# Questioning a Nanobody Against a Bacteroidota Methyltransferase

The target is methylated-DNA--protein-cysteine methyltransferase from Bacteroidota, possibly one domain of it, numbered sequentially from the first residue shown: MIKTTKIETPLGEMTAAAAADGICLLEFSEGRVLTSDYEELAKLLNTTVKRGSNKHLRTLRKQLKEYFKGKRKEFSLLLVTPGTEFQKEAWNVLMKIPYGSTISYLEQAEAMKNPEAVRAVAQANSSNRIGIVIPCHRVIGSDGSLVGYGGGLKRKKWLIDHEKKYSGKAVDLDLF

The starting binder is a nanobody, numbered the same way rather than by an antibody scheme: EVQLVESGGGLVQAGGSLRLSCVASGIIISGIRLAWYRQPPGNERDWVATIRGSKTSYADSVKGRFTVSRDNAKNTLYLQMNSLEPEDTATYYCWDFRTMIWGQGTLVTVSS

Structure prediction before any mutation:
């Protein structure tokens, strides 16, 4: 059974979900429960969805509070990430990007040993269901442009700047 | 196979200096973006410095004391650390943004 809850953050409300084995959803709310994400997850994990909490969600709530306070740079959470092998590989590379750093979509594709696949990598990043924890906000265009983010570009910039601030980097216009 | 090997760490008194080396094999480091990170005992890994071409940047805590450089002929990244303080005690790692590989690190201990 997937449990769902809402978590308040300085960037607004997020919707979180966890299966028995780990966190499977964390995304910014649009003011409504995202029914299609729940239905997709229930189908992929062959289970049902219900409002509530569990140990995974309580741990996530604590670690997110620490993250937004600048006191946590790495998450220690069990994750459930159903997807294609290409998507899973792309998300695994995201998790290797150090806190306070960014890479380009080309650099991500190169880390996957598939430099031809830049557009496919961007599409895989847009399919990331576990925002912040799987840090797709740390990937930007080669020219320094933010390109896209499921929570919006203002939130993407905020997250990048937040991490730079707490990693001791000077805040400047050069994102590389 | 790509490898990054850090060396040059050791025990040093406050106010002293050390130069760390990161020797790369399996990649050519000329022109690529490389960084130094450090992990203080019991803490998370922190960014120290980045070099890309001739451009360098530094964490506020080390600015003016540390200098990152590279020797393309030796395929080696350096970190010159001057005016060391006890809070500089950490394991220092080099990092390559394209290969996503860390070395094993080199320990620096700064005694008061």
């Amino acid at each position: 059974m997937i449990k769902t809850t809402k978590i308040e953050t300085p960037l607004g409300e997020m919707t979180a979900a966890a299966a028995a084995d780990g966190i499977c959803l964390l995304e910014f709310s649009e003011g409504r429960v995202l029914t299609s994400d729940y239905e997709e997850l229930a189908k992929l994990l062959n289970t049902t969805v219900k409002r509530g909490s569990n140990k995974h969600l309580r741990t996530l709530r604590k670690q997110l509070k620490e993250y937004f306070k600048g006191k946590r740079k790495e998450f220690s959470l069990l994750l459930v990430t159903p997807g294609t092998e290409f998507q899973k590989e792309a998300w695994n590379v995201l998790m290797k990007i150090p806190y306070g750093s960014t890479i380009s979509y080309l650099e991500q594709a190169e880390a996957m040993k598939n430099p031809e696949a830049v557009r496919a990598v961007a599409q895989a990043n847009s399919s990331n269901r576990i925002g912040i924890v799987i840090p797709c906000h740390r990937v930007i265009g080669s020219d320094g442009s933010l390109v896209g983010y499921g929570g919006g570009l203002k939130r993407k910039k905020w997250l990048i700047d937040h991490e730079k601030k707490y990693s001791g980097k000077a805040v400047d216009l050069d994102l590389f | 196979e790509v490898q990054l090997v850090e060396s040059g760490g050791g025990l040093v008194q406050a106010g002293g200096s050390l130069r760390l080396s990161c020797v790369a094999s399996g990649i050519i480091i000329s022109g690529i973006r490389l960084a130094w990170y450090r992990q203080p005992p019991g803490n998370e890994r922190d960014w120290v410095a980045t070099i890309r071409g001739s451009k360098t940047s530094y964490a506020d805590s080390v600015k003016g004391r540390f200098t990152v450089s590279r020797d393309n002929a030796k395929n080696t990244l350096y970190l010159q650390m001057n005016s060391l303080e006890p809070e500089d005690t950490a394991t220092y790692y080099c990092w390559d943004f394209r290969t996503m590989i860390w070395g094993q690190g080199t320990l620096v201990t700064v005694s008061s």

Structures and effects on binding alike are computed, the effects read from how a structure prediction model judges the interface; none of them is measured.

## 1. T99→N

Problem: T99 lies in CDR3, the binder's third variable loop. What happens when its small, partly greasy side chain gives way to asparagine, which is more polar and carries an amide?

Solution: T99→N comes out ahead in the prediction, and the design that carries it becomes the reference. The explanation is harder to find. The starting design has no reliable placement on the target, so there are no old contacts to compare. In the new model, N99 itself holds no lasting contact with the target. The contacts therefore leave the gain unexplained.

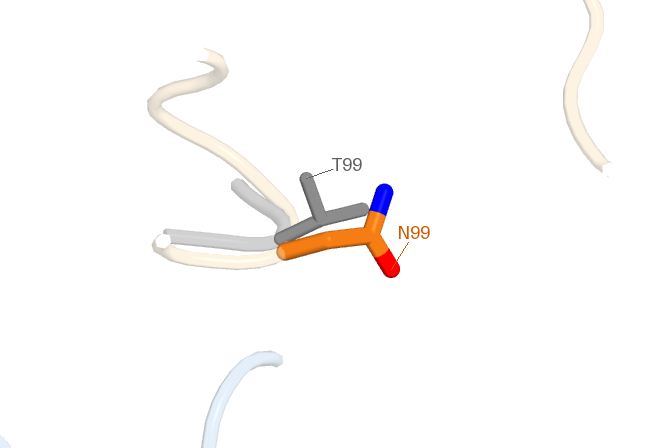
Close-up of T99→N, with the old side chain in gray and the new one in orange; no target residue is close enough to be drawn. Only one of the repeated predictions is pictured each time, with dashes for its possible hydrogen bonds; the description keeps to bonds found in a majority of the models.

## 2. R52→W + W95→N

Problem: This round changes two loops at once. In CDR2, the charged R52 becomes a broad aromatic tryptophan; in CDR3, the aromatic W95 becomes a small polar asparagine. Can the binder trade these characters?

Solution: The pair comes out far behind in the prediction, so the reference stays. There, the side chain of R52 hydrogen-bonds to the backbone of the target's F176 and also rests against that residue, while W95 covers the target's K96 and P98. With both replacements, the model finds no placement it trusts, so no new contacts can be read. Asparagine probably cannot cover P98 as a large aromatic does, but the round does not show which replacement does the harm.

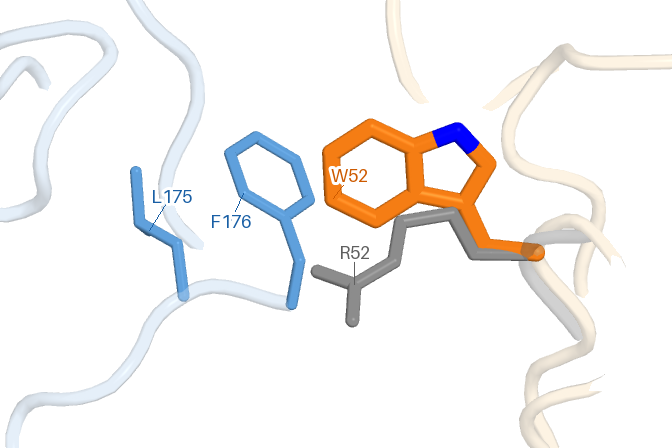
Close-up of R52→W, laid onto the earlier design's pose, with target residues L175 and F176.

## 3. F97→M

Problem: F97 sits in CDR3. Methionine is also hydrophobic, but flexible and without a ring. Is greasiness enough here?

Solution: Apparently not, since F97→M alone comes out far behind in the prediction and is not kept. In the reference, F97 nestles against the target's S101 and I103. With methionine, the model loses its confident placement altogether. A likely reading is that the aromatic ring matters at this spot, beyond hydrophobicity alone.

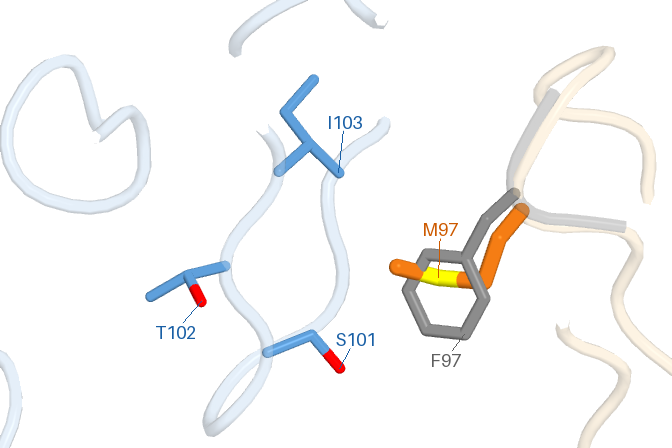
Close-up of F97→M with target residues S101, T102 and I103.

## 4. R33→K + F97→Y

Problem: Both replacements look conservative. In CDR1, R33→K keeps the positive charge; in CDR3, F97→Y keeps the ring and adds a hydroxyl. Is close resemblance good enough?

Solution: Far behind in the prediction is where this pair comes out, and the reference is unchanged. R33 forms a salt bridge with the target's E107, and its side chain hydrogen-bonds to the backbone of T102. F97 rests on S101 and I103. None of this can be traced in the variant, which has no dependable pose. The tyrosine hydroxyl may sit poorly beside I103, though the lysine could equally be at fault.

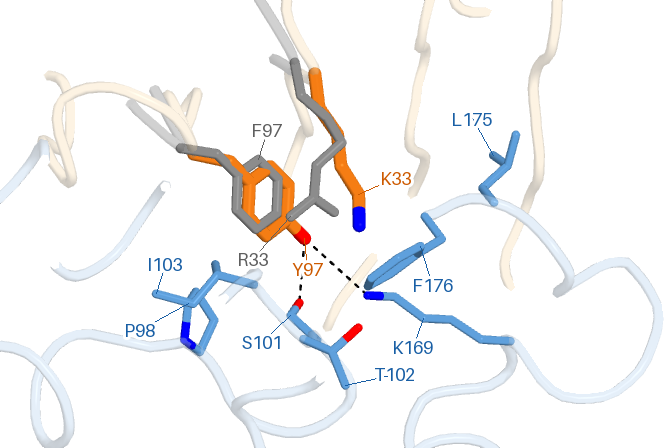
Close-up of R33→K and F97→Y with target residues P98, S101, T102, I103, K169, L175 and F176.

## 5. F97→G + R98→L

Problem: Two neighbors in CDR3 change together. F97→G removes a side chain entirely, and R98→L swaps a positive charge for a hydrophobic group. What does the loop lose?

Solution: The prediction puts this pair far behind, and it is dropped. F97 gives up its packing on the target's S101 and I103, whereas R98 had only marginal contact with E110 and A111. The new model is not settled enough to show what replaces them. Glycine has no side chain with which to fill the space left by the ring, which probably hurts; the share due to leucine remains unknown.

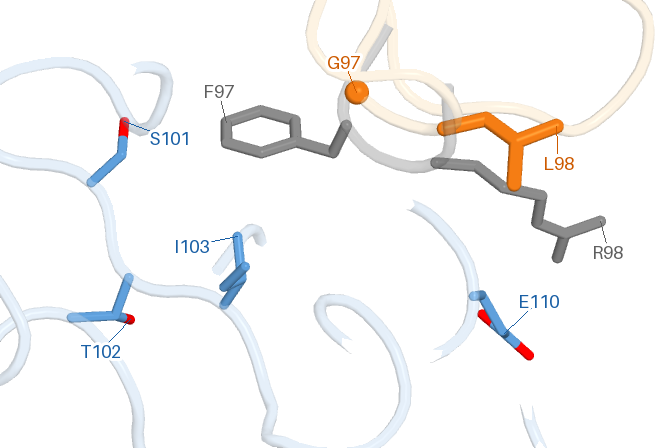
Close-up of F97→G and R98→L with target residues S101, T102, I103 and E110.

## 6. R52→D

Problem: Here R52, in CDR2, is changed by itself, and its charge is reversed. Does an acidic side chain ruin this position?

Solution: R52→D comes out level with the reference in the prediction, so the reference stays as it is. That is surprising on paper: R52 loses both its hydrogen bond to the backbone of F176 and its packing on that residue, and D52 finds no lasting contact in return. The contacts do not explain why so little changes. The lesson is one of caution, because a visible contact is not always a decisive one.

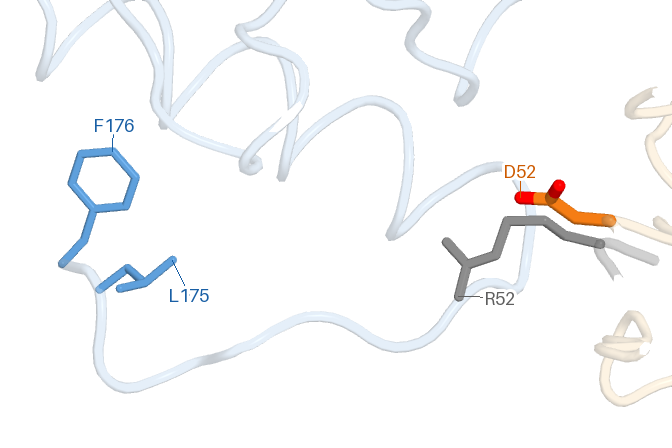
Close-up of R52→D with target residues L175 and F176.

## 7. R52→I + M100→L

Problem: Suppose R52 in CDR2 becomes the hydrophobic isoleucine, while M100 in CDR3 becomes leucine, similar in size but branched. Does a greasier CDR2 help, and is one greasy CDR3 side chain as good as another?

Solution: In the prediction, the double replacement comes out far behind and goes no further. M100 had packed among the target's V93, K96, I103 and A111, and R52 had held F176. Neither set of contacts can be followed, as the variant lacks a convincing pose. Leucine's stiffer, branched shape may fit that greasy patch less well than methionine, but the two replacements are not separated.

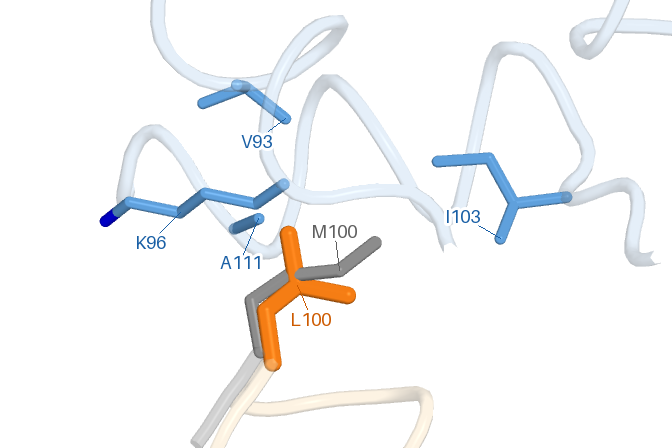
Close-up of M100→L with target residues V93, K96, I103 and A111.

## 8. A59→D + F97→Y

Problem: A59, at the end of CDR2, is tiny and neutral; aspartate adds a negative charge. F97→Y again places a hydroxyl on the CDR3 ring. How does the interface take two added polar groups?

Solution: This combination comes out far behind in the prediction, leaving the reference in place. A59 had only grazed the target's S167 and G168, so little contact was at stake there. F97 had more to lose, namely its packing on S101 and I103. As the variant has no confident placement, the cause stays open, though added polarity beside I103 is a reasonable suspect.

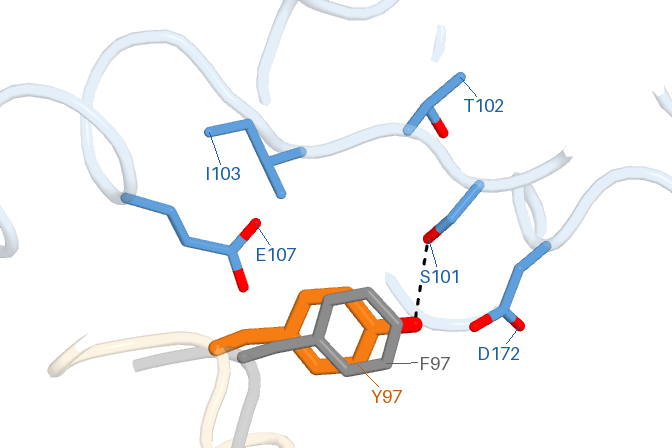
Close-up of F97→Y with target residues S101, T102, I103, E107 and D172.

## 9. R33→K + F97→L

Problem: R33→K in CDR1 returns, this time beside F97→L in CDR3, which keeps a hydrophobic side chain but no ring. Does leucine make a better partner?

Solution: It does not rescue the pair, which comes out far behind in the prediction. The reference keeps R33, with its salt bridge to the target's E107 and its side-chain hydrogen bond to the backbone of T102, and F97, with its packing on S101 and I103. The variant again has no trustworthy pose. Loss of the aromatic ring is a plausible part of the cost, but lysine has still not been tested alone.

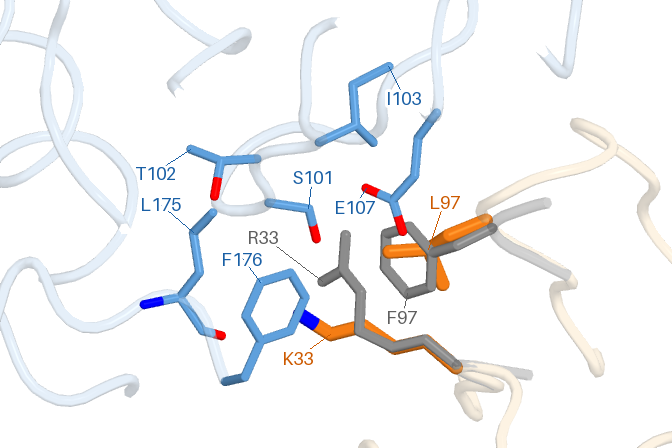
Close-up of R33→K and F97→L, laid onto the earlier design's pose, with target residues S101, T102, I103, E107, L175 and F176.

## 10. F97→D

Problem: What if the CDR3 ring at position 97 is replaced, with nothing else altered, by a small and negatively charged side chain?

Solution: F97→D comes out plainly behind in the prediction, and the reference holds. The packing on the target's S101 and I103 cannot be recovered from a pose that is no longer confident. An acidic group is a poor stand-in for a hydrophobic ring next to I103, which probably accounts for at least part of the loss.

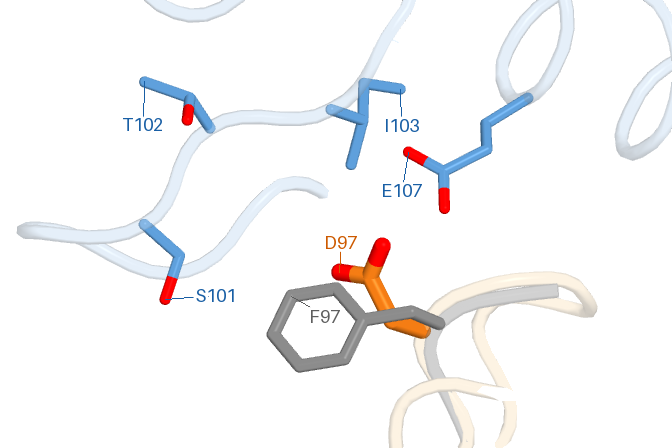
Close-up of F97→D, laid onto the earlier design's pose, with target residues S101, T102, I103 and E107.

## 11. S30→D + S57→A

Problem: Two serines change. S30 in CDR1 becomes a negatively charged aspartate, and S57 in CDR2 loses its hydroxyl to become alanine. Can such small replacements matter?

Solution: They can: the pair comes out ahead in the prediction and becomes the new reference. S57 had no lasting contact, but A57 packs on the target's L173 and F176. Nearby, the binder's T50 now also touches F176. D30, like S30 before it, makes no steady contact. Removing a polar hydroxyl probably suits these two hydrophobic target residues, although the round does not isolate alanine's effect from aspartate's.

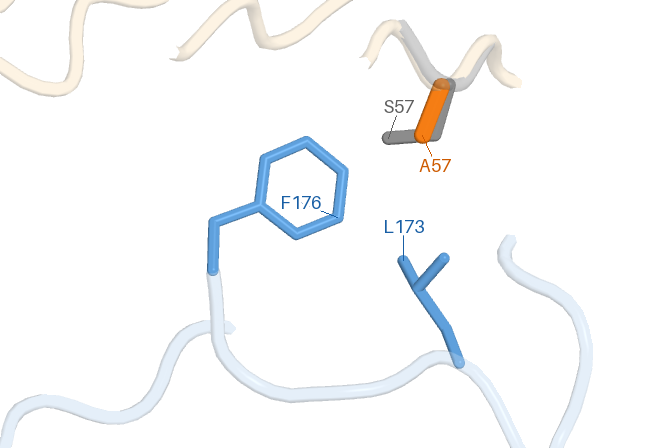
Close-up of S57→A with target residues L173 and F176.

## 12. F97→D

Problem: The reference has changed, so an old question can be asked again. Does aspartate at CDR3 position 97 fare differently in the new background?

Solution: F97→D now comes out far behind in the prediction, a larger drop than in round 10, and the reference is retained. F97 had still been packing on S101 and I103 of the target, and once more the replacement leaves no reliable pose. The same inference holds: a charged side chain is a bad match for a place occupied by a hydrophobic ring.

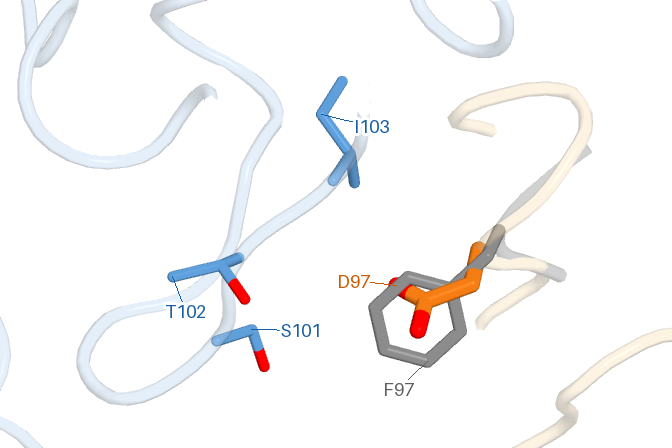
Close-up of F97→D with target residues S101, T102 and I103.

## 13. K55→R

Problem: K55 is in CDR2. Arginine keeps the positive charge but ends in a larger, flat group. Is that difference worth anything?

Solution: A great deal, it seems, for K55→R comes out far ahead in the prediction and becomes the reference. Both the old lysine and the new arginine pack on the target's F176. Elsewhere, the binder's D60 gains packing on G168. Arginine's flat end group may be the better partner for an aromatic ring, but the modest change in contacts does not account for so large a gain.

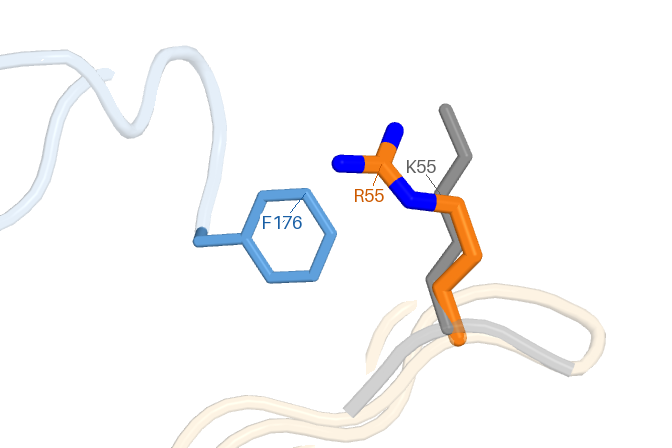
Close-up of K55→R with target residue F176.

## 14. G31→S

Problem: G31, in CDR1, has no side chain. Does serine's small polar group give this loop something useful to do?

Solution: No real difference appears; G31→S comes out level in the prediction, and the reference stays. Neither G31 nor S31 keeps a lasting contact with the target. One change does occur at a distance: R52 loses the hydrogen bond from its side chain to the backbone of L175. That the result barely moves suggests this bond is not decisive by itself.

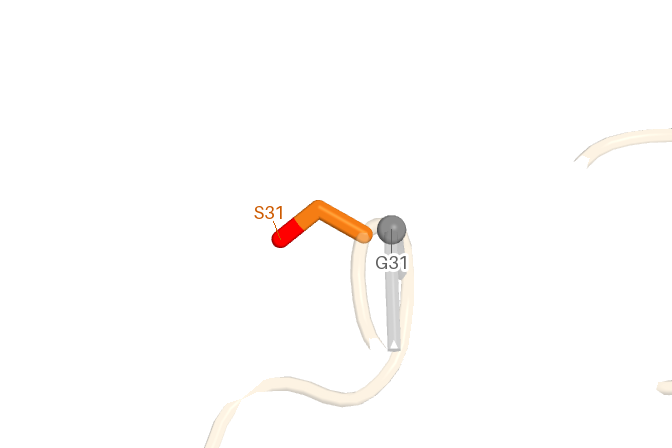
Close-up of G31→S; no target residue is close enough to be drawn.

## 15. R52→Y

Problem: Back to R52 in CDR2. Tyrosine gives up the positive charge but offers an aromatic ring. Is that a fair exchange next to F176?

Solution: Not quite, as R52→Y comes out behind in the prediction and is set aside. Y52 still packs on the target's F176, but the arginine side chain's hydrogen bond to the backbone of L175 is gone. That loss may contribute, yet round 14 lost the same bond and stayed level, so the contacts give only a partial explanation.

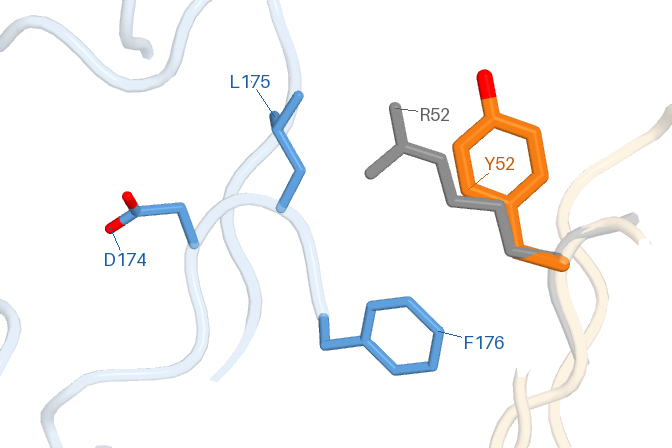
Close-up of R52→Y with target residues D174, L175 and F176.

## 16. S54→D + R98→K

Problem: In CDR2, the neutral S54 becomes an acidic aspartate. In CDR3, R98→K keeps the positive charge on a slimmer side chain. What would this pair be expected to do?

Solution: The pair comes out ahead in the prediction and is carried forward as the reference, though not for any obvious reason. R98 had formed a salt bridge with the target's E110, while K98 only skims A111. Position 54 has no lasting contact before or after. The one visible gain is that A57 now packs on L173. The contacts do not explain the improvement, and neither replacement can claim it.

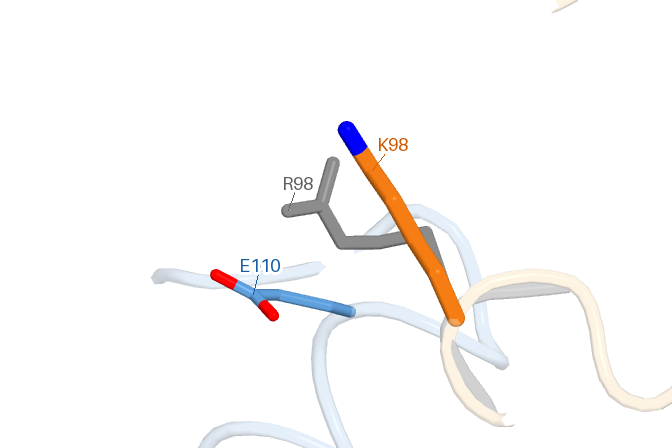
Close-up of R98→K with target residue E110.

## 17. A57→K + M100→I

Problem: A57 in CDR2 becomes a long, charged lysine, and M100 in CDR3 becomes isoleucine, hydrophobic but branched and stiffer. Will the interface accept both?

Solution: It comes out far behind in the prediction, and the reference is left untouched. A57 had been packing on the target's L173 and F176, and M100 on K96 and I97. The variant offers no confident pose in which to look for substitutes. A charged chain is probably unwelcome against L173 and F176, but the isoleucine may share the blame.

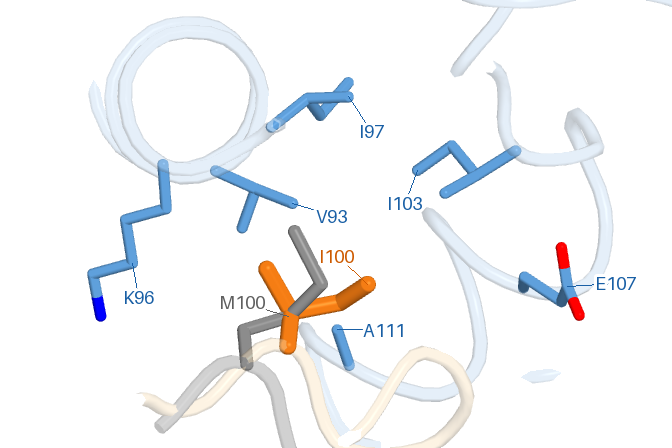
Close-up of M100→I with target residues V93, K96, I97, I103, E107 and A111.

## The design that remains

The best design is the reference set in round 16. It carries T99→N, S30→D, S57→A, K55→R, S54→D and R98→K, and comes out far ahead of the starting design in the prediction, now with a confident interface: EVQLVESGGGLVQAGGSLRLSCVASGIIIDGIRLAWYRQPPGNERDWVATIRGDRTAYADSVKGRFTVSRDNAKNTLYLQMNSLEPEDTATYYCWDFKNMIWGQGTLVTVSS

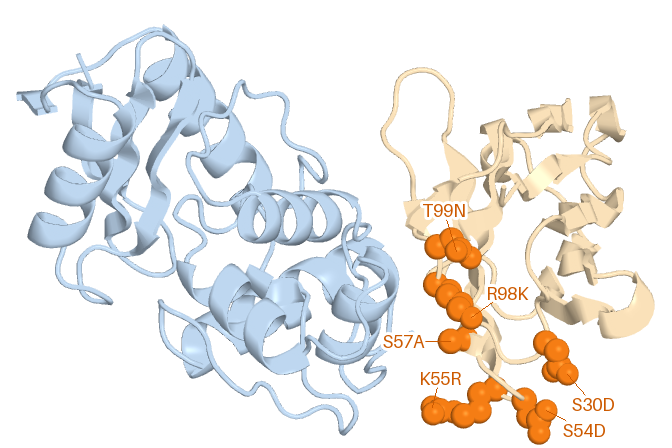
The whole final complex, with the target in pale blue, the binder in pale orange, and the side chains that differ from the start as orange spheres.

## What this target wants from a binder

The predictions favor, above all, a phenylalanine at position 97, packed on the target's S101 and I103. Methionine and aspartate fail there alone; glycine, leucine and tyrosine fail only in company, so the case against them is less certain. Around it, W95 covers K96 and P98, and M100 packs on K96 and I97. Large hydrophobic side chains look right at both positions, but their replacements were tried only in pairs.

At position 33, arginine is the favored choice: it pairs with the acidic E107 and hydrogen-bonds to the backbone of T102 and L175. Lysine never succeeds there, though it was always tested together with a change at F97.

CDR2 meets the target's final residues. Arginine at 55 is the clearest gain, packing on F176. A small, nonpolar alanine at 57 suits L173 and F176, with the reservation that it arrived alongside S30→D. Position 52 is more forgiving: arginine makes the most contacts and tyrosine does worse, yet aspartate once came out level.

The framework contributes too, though none of it was varied. E44 and D46 face the basic stretch around R72 and K73, where acidic side chains make sense, even if E44 also lies close to the like-charged E74. Y37 and W102 pack on P98, W47 on K169, and D60 meets G168.

What the predictions advise against is charge or a missing side chain at 97, and probably charge at 57. They also counsel humility: the gains with T99→N and with S54→D + R98→K have no clear explanation in the contacts, so a residue that touches nothing may still be worth testing.